The target is a VRR-NUC domain-containing protein. Its binding site centers on a hydrophobic strand surface formed by F23, F25, F50, I52 and F57. Loops carrying P20, E21, I43, R54 and G55 border this surface, as does a helix carrying W76, N79, R82 and A83.

Target sequence: MTKSESDIQSLILIYVTSLPESFAFRMNTGVSNNDGRFTRYGIPGQPDIFMIYRGRFIGVEVKTKTGRQSEKQKQWQRNCERAGGIYILARSVDDVRDRLMSEGLL

The binder is a 79-residue minibinder with three helices at the interface.

Starting sequence: MSKKEQVEELFEKIRLNFRILFKILLEDLSEEEYEKLHSELSKVREEVRELFRAVFKDPETLKIYYENKEKVVEEIKRD

In silico complex, binder last:
């Protein structure tokens, strides 16, 4: 049974907020107005979860097994990494944990 | 510095970290402006790391941190 993107995102959020020295939150977009307009909120391509973990900025983009980054998400990732941030394309909590270990943060 | 002031300093540096990062990500910067902000961001990262360690070692400051975290989250989202 495949978990939805929202389910995976929630599990990751629980995990990252449980870590010591972590300031993490879900970056929610605004909801559309009832008058039929779409409201755009945030930066195009921004990841689903923002965190500062032991001083390092980390953006976590959550995808299902088949999900792929858009071009705006890829550009956001490039800009983030150029600025010294970490960008994680995560399909599970394990993906996040493994990346934090490889960065020497765990 | 009081326990409350230690936590407030951590939050101040976290907000500064996001502000500098978002400026780098959103604004059309000259190479000189970019290098200055990148250097400032590196310094703030170390300050946040040190403050996190201190706040998370002490149950009193940790309690204050969690009592106020969500308010700071909402402040950052508005910016």
């Amino acid at each position: 049974m495949t978990k939805s993107e929202s389910d995976i995102q929630s599990l990751i959020l629980i995990y990252v907020t449980s870590l010591p020295e972590s300031f993490a939150f879900r970056m929610n977009t605004g909801v559309s107005n009832n008058d039929g307009r779409f409201t755009r909120y945030g930066i195009p391509g921004q990841p689903d979860i923002f965190m500062i973990y032991r001083g390092r900025f980390i953006g976590v983009e959550v995808k299902t097994k088949t999900g792929r980054q858009s071009e705006k998400q890829k550009q956001w990732q490039r800009n983030c990494e150029r600025a010294g941030g970490i960008y994680i394309l995560a399909r599970s909590v394990d993906d996040v944990r493994d990346r934090l270990m490889s960065e020497g943060l765990l | 510095m009081s326990k409350k002031e230690q936590v407030e300093e951590l939050f101040e540096k976290i907000r500064l970290n996001f502000r500098i990062l978002f400026k780098i990500l959103l604004e059309d910067l000259s190479e000189e402006e970019y290098e200055k902000l990148h250097s400032e961001l590196s310094k703030v990262r170390e300050e946040v790391r040190e403050l996190f360690r201190a706040v998370f070692k002490d149950p009193e400051t940790l309690k204050i941190y969690y009592e106020n975290k969500e308010k700071v989250v909402e402040e950052i989202k508005r910016d």

All structures here are models, and every effect on binding is computed rather than measured. Each variant is compared with the parent sequence, the best design up to that point.

## Variant 1: Y65F

Y65F, in binder helix 3, is predicted to strengthen binding. Removing the hydroxyl costs a hydrogen bond to the backbone of target S22, while the ring stays against target F23. The bond may not repay the cost of taking a polar group out of water. Y65F is carried forward.

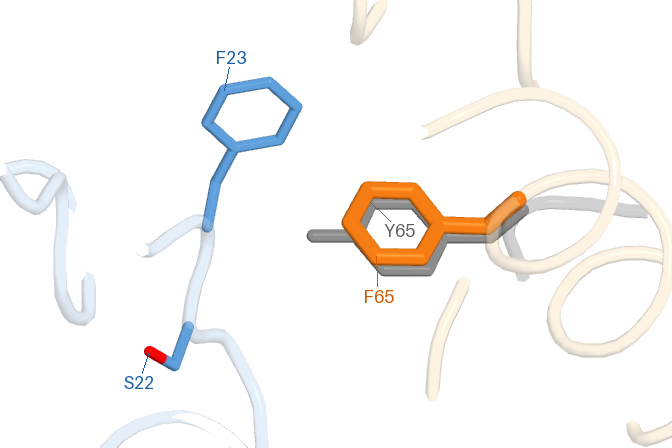
Y65F beside target S22 and F23, with the old side chain in gray, the new one in orange and target residues in blue. Only one of the repeated predictions is pictured each time, with dashes for its possible hydrogen bonds; some don't hold up in repeat predictions, and the text doesn't count them.

## Variant 2: R49K

R49K, in helix 2, leaves predicted binding about the same. Both side chains lie against target R54, suggesting that either long, positively charged residue serves and that arginine's guanidinium group adds little. The parent sequence keeps R49.

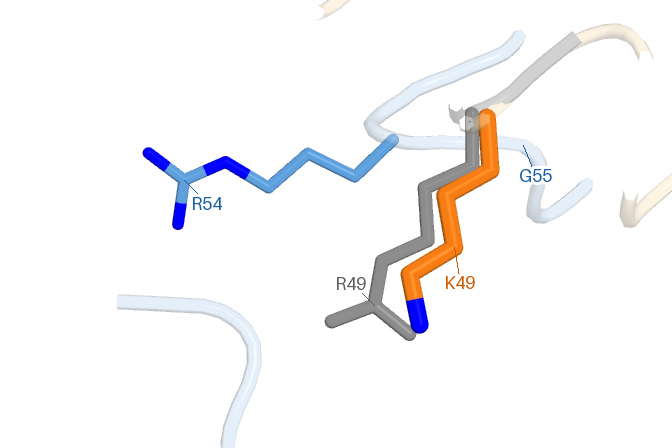
R49K near target R54 and G55.

## Variant 3: N17W, R45F, V73W

With N17W, R45F and V73W, one in each helix, the variant ranks far lower and is dropped. In the parent sequence, N17 grazes target I52 and G55, R45 hydrogen-bonds to the backbone of target A83, and V73 rests on target F23 and F25. The variant cannot be placed reliably on the target, so its contacts are unknown. The added aromatic bulk may not fit, but no single mutation can be blamed.

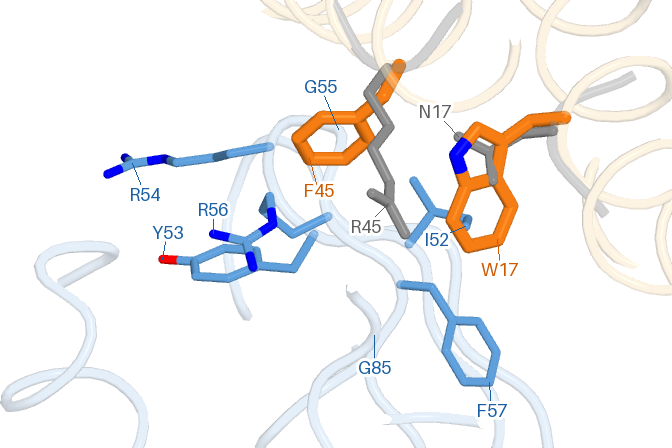
R45F and N17W, with the variant laid onto the earlier design's pose, near target I52 to F57 and G85.

## Variant 4: L25A, K69E, V73T

Combining L25A in helix 1 with K69E and V73T in helix 3 makes predicted binding much weaker. Leucine meets target W76 and N79, whereas alanine only just reaches W76. E69 stays on target F23 but loses the hydrogen bond to the target A24 backbone, and T73 brings a hydroxyl to target F23 and F25. Binder F11 and F18 also leave target F23. Poorer hydrophobic coverage is a plausible joint cause, and none of the mutations is kept.

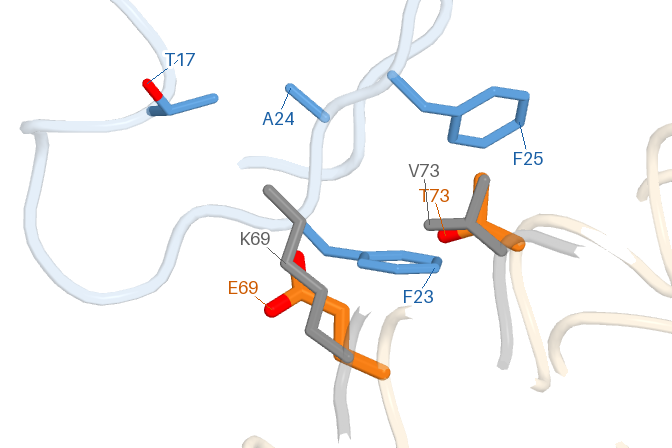
K69E and V73T near target T17, F23, A24 and F25.

## Variant 5: F56R

F56R, in helix 2, is predicted to destabilize the complex. Arginine retains the contacts with target P20 and E21 and adds a salt bridge to E21, but it also sits near the positive charge of target R54. Binder F52 meanwhile loses target F23, I52 and R54. Repulsion and altered packing may outweigh the salt bridge. F56 stays.

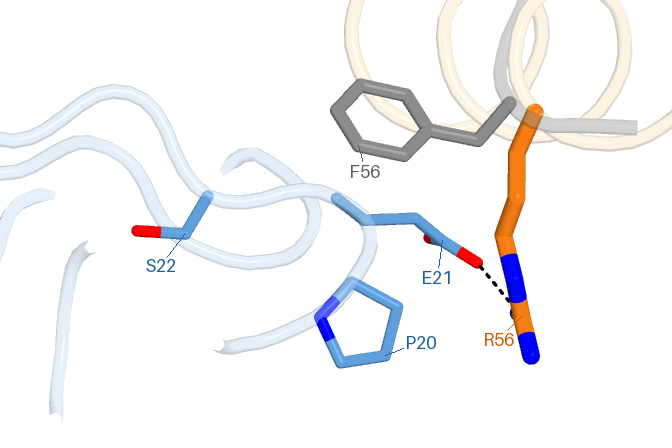
F56R beside target P20, E21 and S22.

## Variant 6: F52Y

The helix 2 mutation F52Y ranks far below the parent sequence and is not kept. Tyrosine gains hydrogen bonds to the backbone of target S22 and F23 but gives up phenylalanine's contacts with target I52 and R54. The position may be too confined for a larger, more polar side chain, even one that finds hydrogen-bond partners.

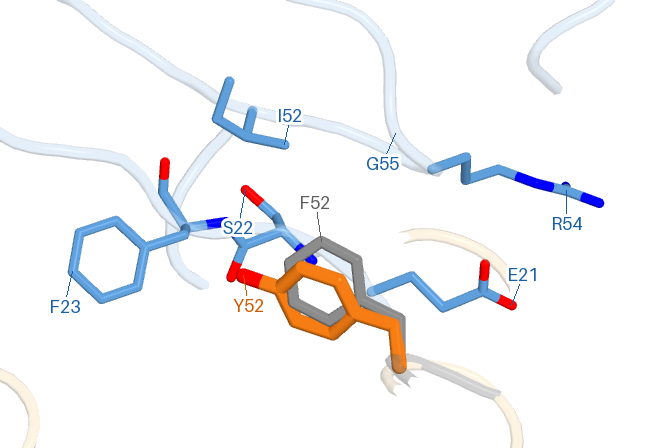
F52Y among target E21, S22, F23, I52 and R54.

## Variant 7: K36E

Predicted binding is essentially unchanged by K36E in helix 2. Neither lysine nor glutamate makes a lasting contact with the target, which probably explains why the charge can be reversed. The parent sequence retains K36.

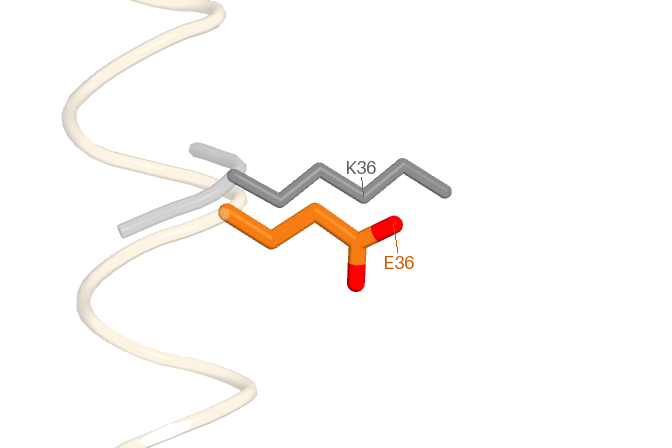
K36E, with no target residue close enough to be drawn.

## Variant 8: L25F

L25F, in helix 1, is predicted to weaken binding. The ring keeps leucine's contacts with target W76 and N79 and also reaches target I43 and C80. These contacts do not explain the loss, although leucine's shape may simply fit the target helix better. L25 is retained.

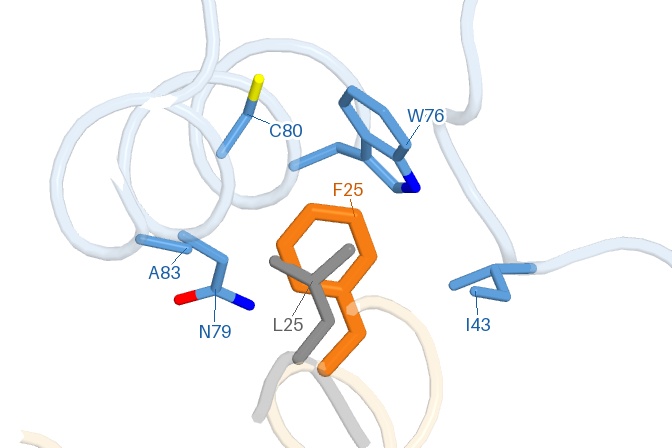
L25F near target I43, W76, N79 and C80.

## Variant 9: F18Y, L25D, K77L

The variant carrying F18Y and L25D in helix 1 and K77L in helix 3 ranks lower and is set aside. Y18 keeps target F25 and F50 and gains M27, but loses F23, I52 and F57. D25 disengages from target W76 and N79, and L77 lacks lysine's hydrogen bond to the target R26 backbone. Placing polar groups at hydrophobic positions is a likely cost, though the three effects cannot be separated.

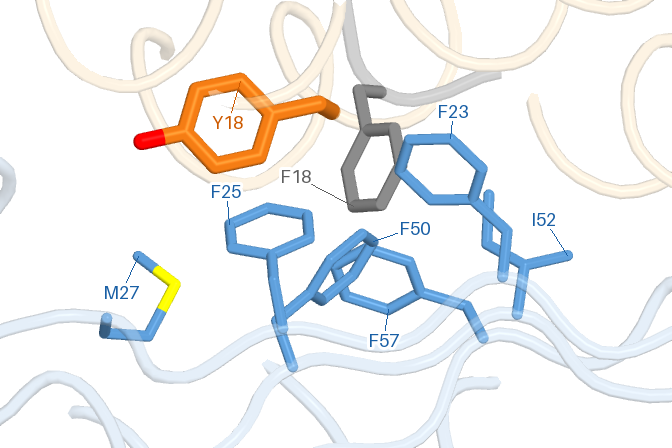
F18Y among target F23, F25, M27, F50, I52 and F57.

## Variant 10: N17D

N17D, in helix 1, is predicted to destabilize the complex substantially. Asparagine lightly contacts target I52 and G55, whereas aspartate has no consistent partner. The binder shifts on the target, with V48 losing target G55 and F52 losing target I52 and R54. Because the two side chains are nearly the same size, the likely problem is a negative charge beside a hydrophobic surface.

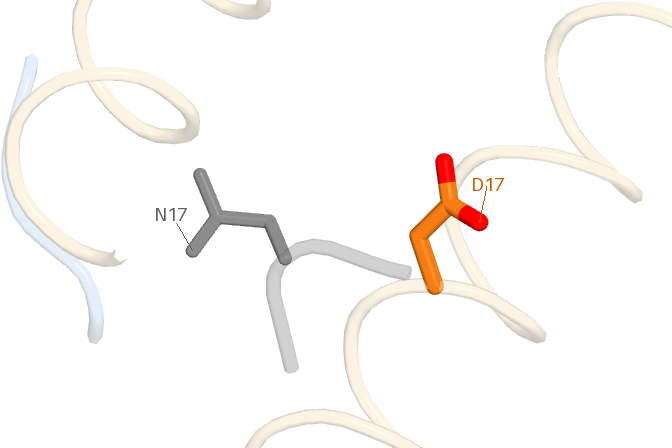
N17D, with the old binder laid onto the new pose and no target residue close enough to be drawn.

## Variant 11: R45M, R49K, F65A

Together, R45M and R49K in helix 2 and F65A in helix 3 give much weaker predicted binding. M45 turns to target R56 and F57, forfeiting the hydrogen bond to the target A83 backbone, and A65 no longer reaches target F23. K49 stays against target R54. Since R49K alone is neutral, suspicion falls on one or both of the other mutations. The parent sequence is unchanged.

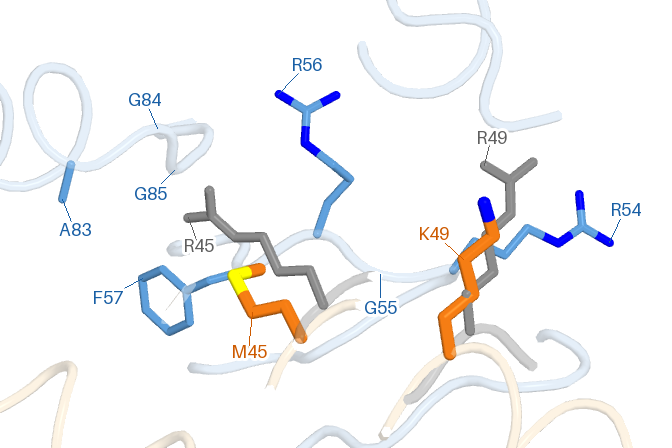
R45M and R49K near target R54 to F57 and A83 to G85.

## Variant 12: F52L

With F52L in helix 2, predicted binding is stronger. Phenylalanine contacts target E21, S22, F23, I52 and R54, and leucine keeps only E21. However, binder I14 and N17 now settle against target I52. A smaller nonpolar residue may let helix 1 seat more closely, a reading consistent with the poor result for the larger tyrosine. F52L joins Y65F in the parent sequence.

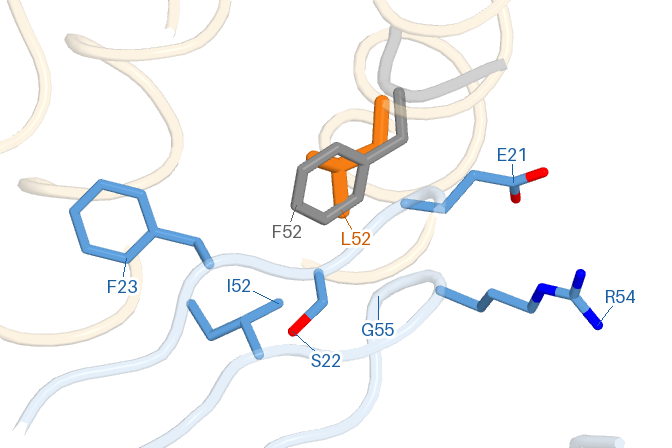
F52L among target E21, S22, F23, I52 and R54.

## Variant 13: I14A

I14A, in helix 1, is predicted to weaken binding greatly. Alanine still meets target F23 but loses I52, and binder F11, F18 and V72 all lose contact with target F23. Isoleucine's branched side chain therefore appears to support a hydrophobic cluster spanning helices 1 and 3. I14 stays.

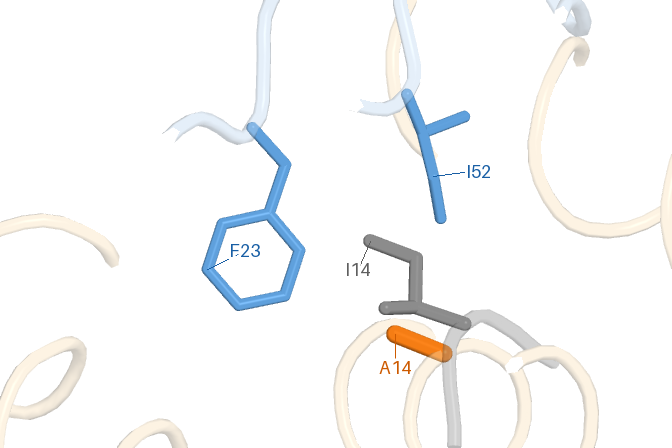
I14A beside target F23 and I52.

## Variant 14: N17G, R53K, F56H

N17G in helix 1, combined with R53K and F56H in helix 2, ranks lower and is not adopted. K53 preserves the contact with target E21, and H56 those with target P20 and E21. G17 leaves target I52 and only skims F57, while binder I14 and F18 also lose target I52. Glycine's lack of a side chain and low helix propensity could loosen helix 1, but its effect is not isolated.

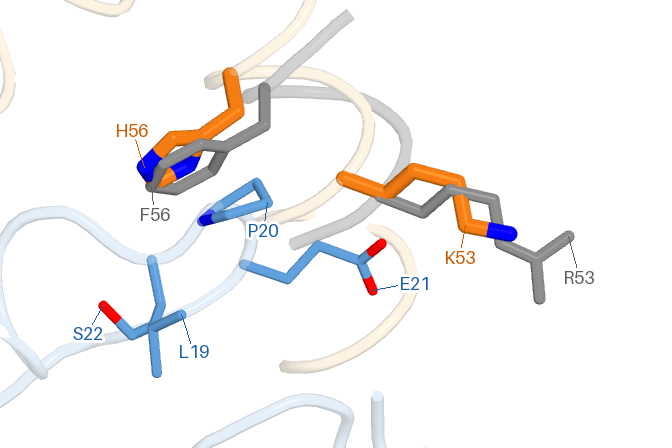
F56H and R53K near target L19, P20, E21 and S22.

## Variant 15: K69V

K69V, in helix 3, ranks about level with the parent sequence. Valine makes only marginal contact with target F23 and loses lysine's hydrogen bond to the target A24 backbone. That bond thus seems dispensable, and its loss is unlikely by itself to explain variant 4. K69 remains.

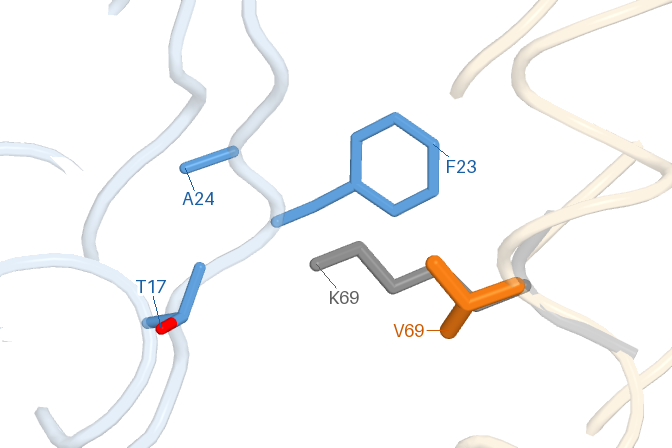
K69V near target T17, F23 and A24.

## Variant 16: N17H, F22K, Y34F

N17H and F22K in helix 1, with Y34F in helix 2, are predicted to stabilize the complex. H17 keeps the contact with target I52 and adds F57. K22 loses target F50 and only brushes I43, while F34 stays against target R82 without tyrosine's hydrogen bond to its backbone. Elsewhere, binder I24 gains target A83, R49 gains target G55, and F18 loses target F23. Histidine may cover the strand surface better than asparagine, but the gain belongs to the combination. All three mutations are carried forward.

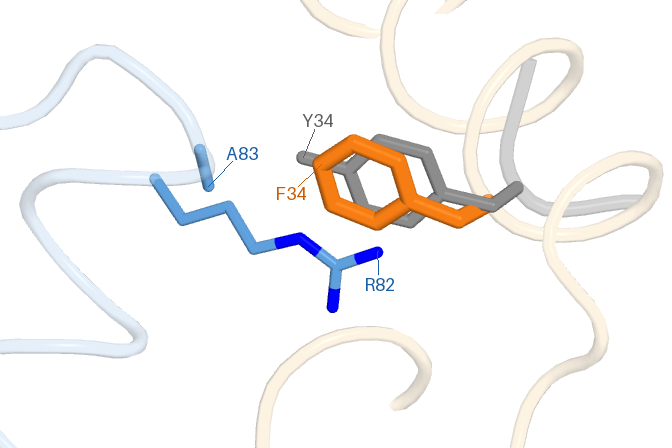
Y34F beside target R82 and A83.

## Variant 17: V48W

V48W, in helix 2, makes predicted binding much weaker. Valine sits at the fringe of target I52, whereas tryptophan lies against both I52 and G55, and binder H17 loses its contact with target I52. The large ring probably crowds helix 1 away from this part of the site. V48 is retained.

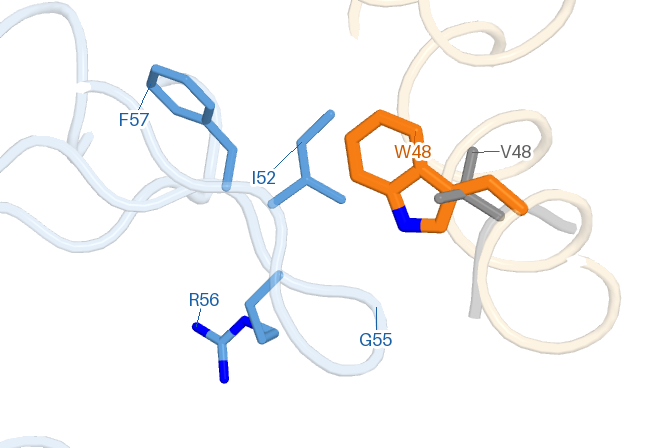
V48W near target I52, G55, R56 and F57.

## Final design and what the target favors

The best design is variant 16, which carries N17H, F22K, Y34F, F52L and Y65F. It ranks far higher than the starting sequence, and its interface is predicted with confidence.

Final sequence: MSKKEQVEELFEKIRLHFRILKKILLEDLSEEEFEKLHSELSKVREEVRELLRAVFKDPETLKIFYENKEKVVEEIKRD

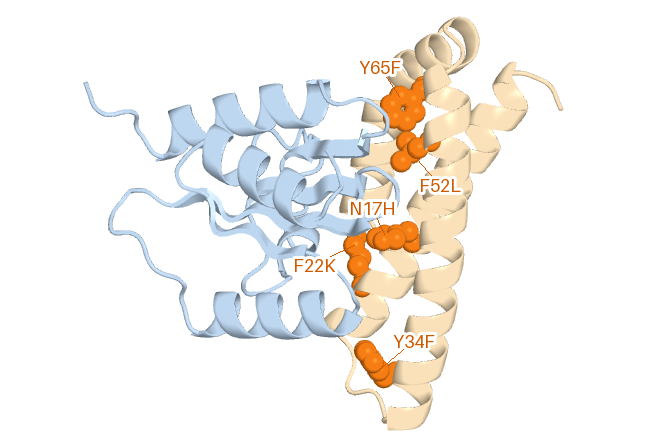
The whole final complex, with the target in pale blue, the binder in pale orange and side chains that differ from the start as orange spheres.

The predictions favor a closely fitted hydrophobic face over the target's strands. Binder F11, I14, F65, V72, V73 and I76 surround target F23, while binder F18 spans target F25, F50, I52 and F57. Single mutations support isoleucine over alanine at binder position 14, leucine over phenylalanine at 25 and 52, and phenylalanine over tyrosine at 65 and over arginine at 56. Position 48 prefers compact valine to tryptophan. Histidine suits position 17, although that evidence comes only from a combination.

At the rim, binder R45 and K77 hydrogen-bond to the target backbone and are reasonable to keep, though neither is tested alone. Binder positions 36, 49 and 69 tolerate the single mutations tried.

The predictions disfavor negative charge at binder position 17, added bulk at 48 and 52, and trimming the cluster around target F23. Extra contacts, hydrogen bonds or salt bridges do not by themselves improve predicted binding. The favored side chains appear to be those that leave helix 1 room to lie against target I52 and F57.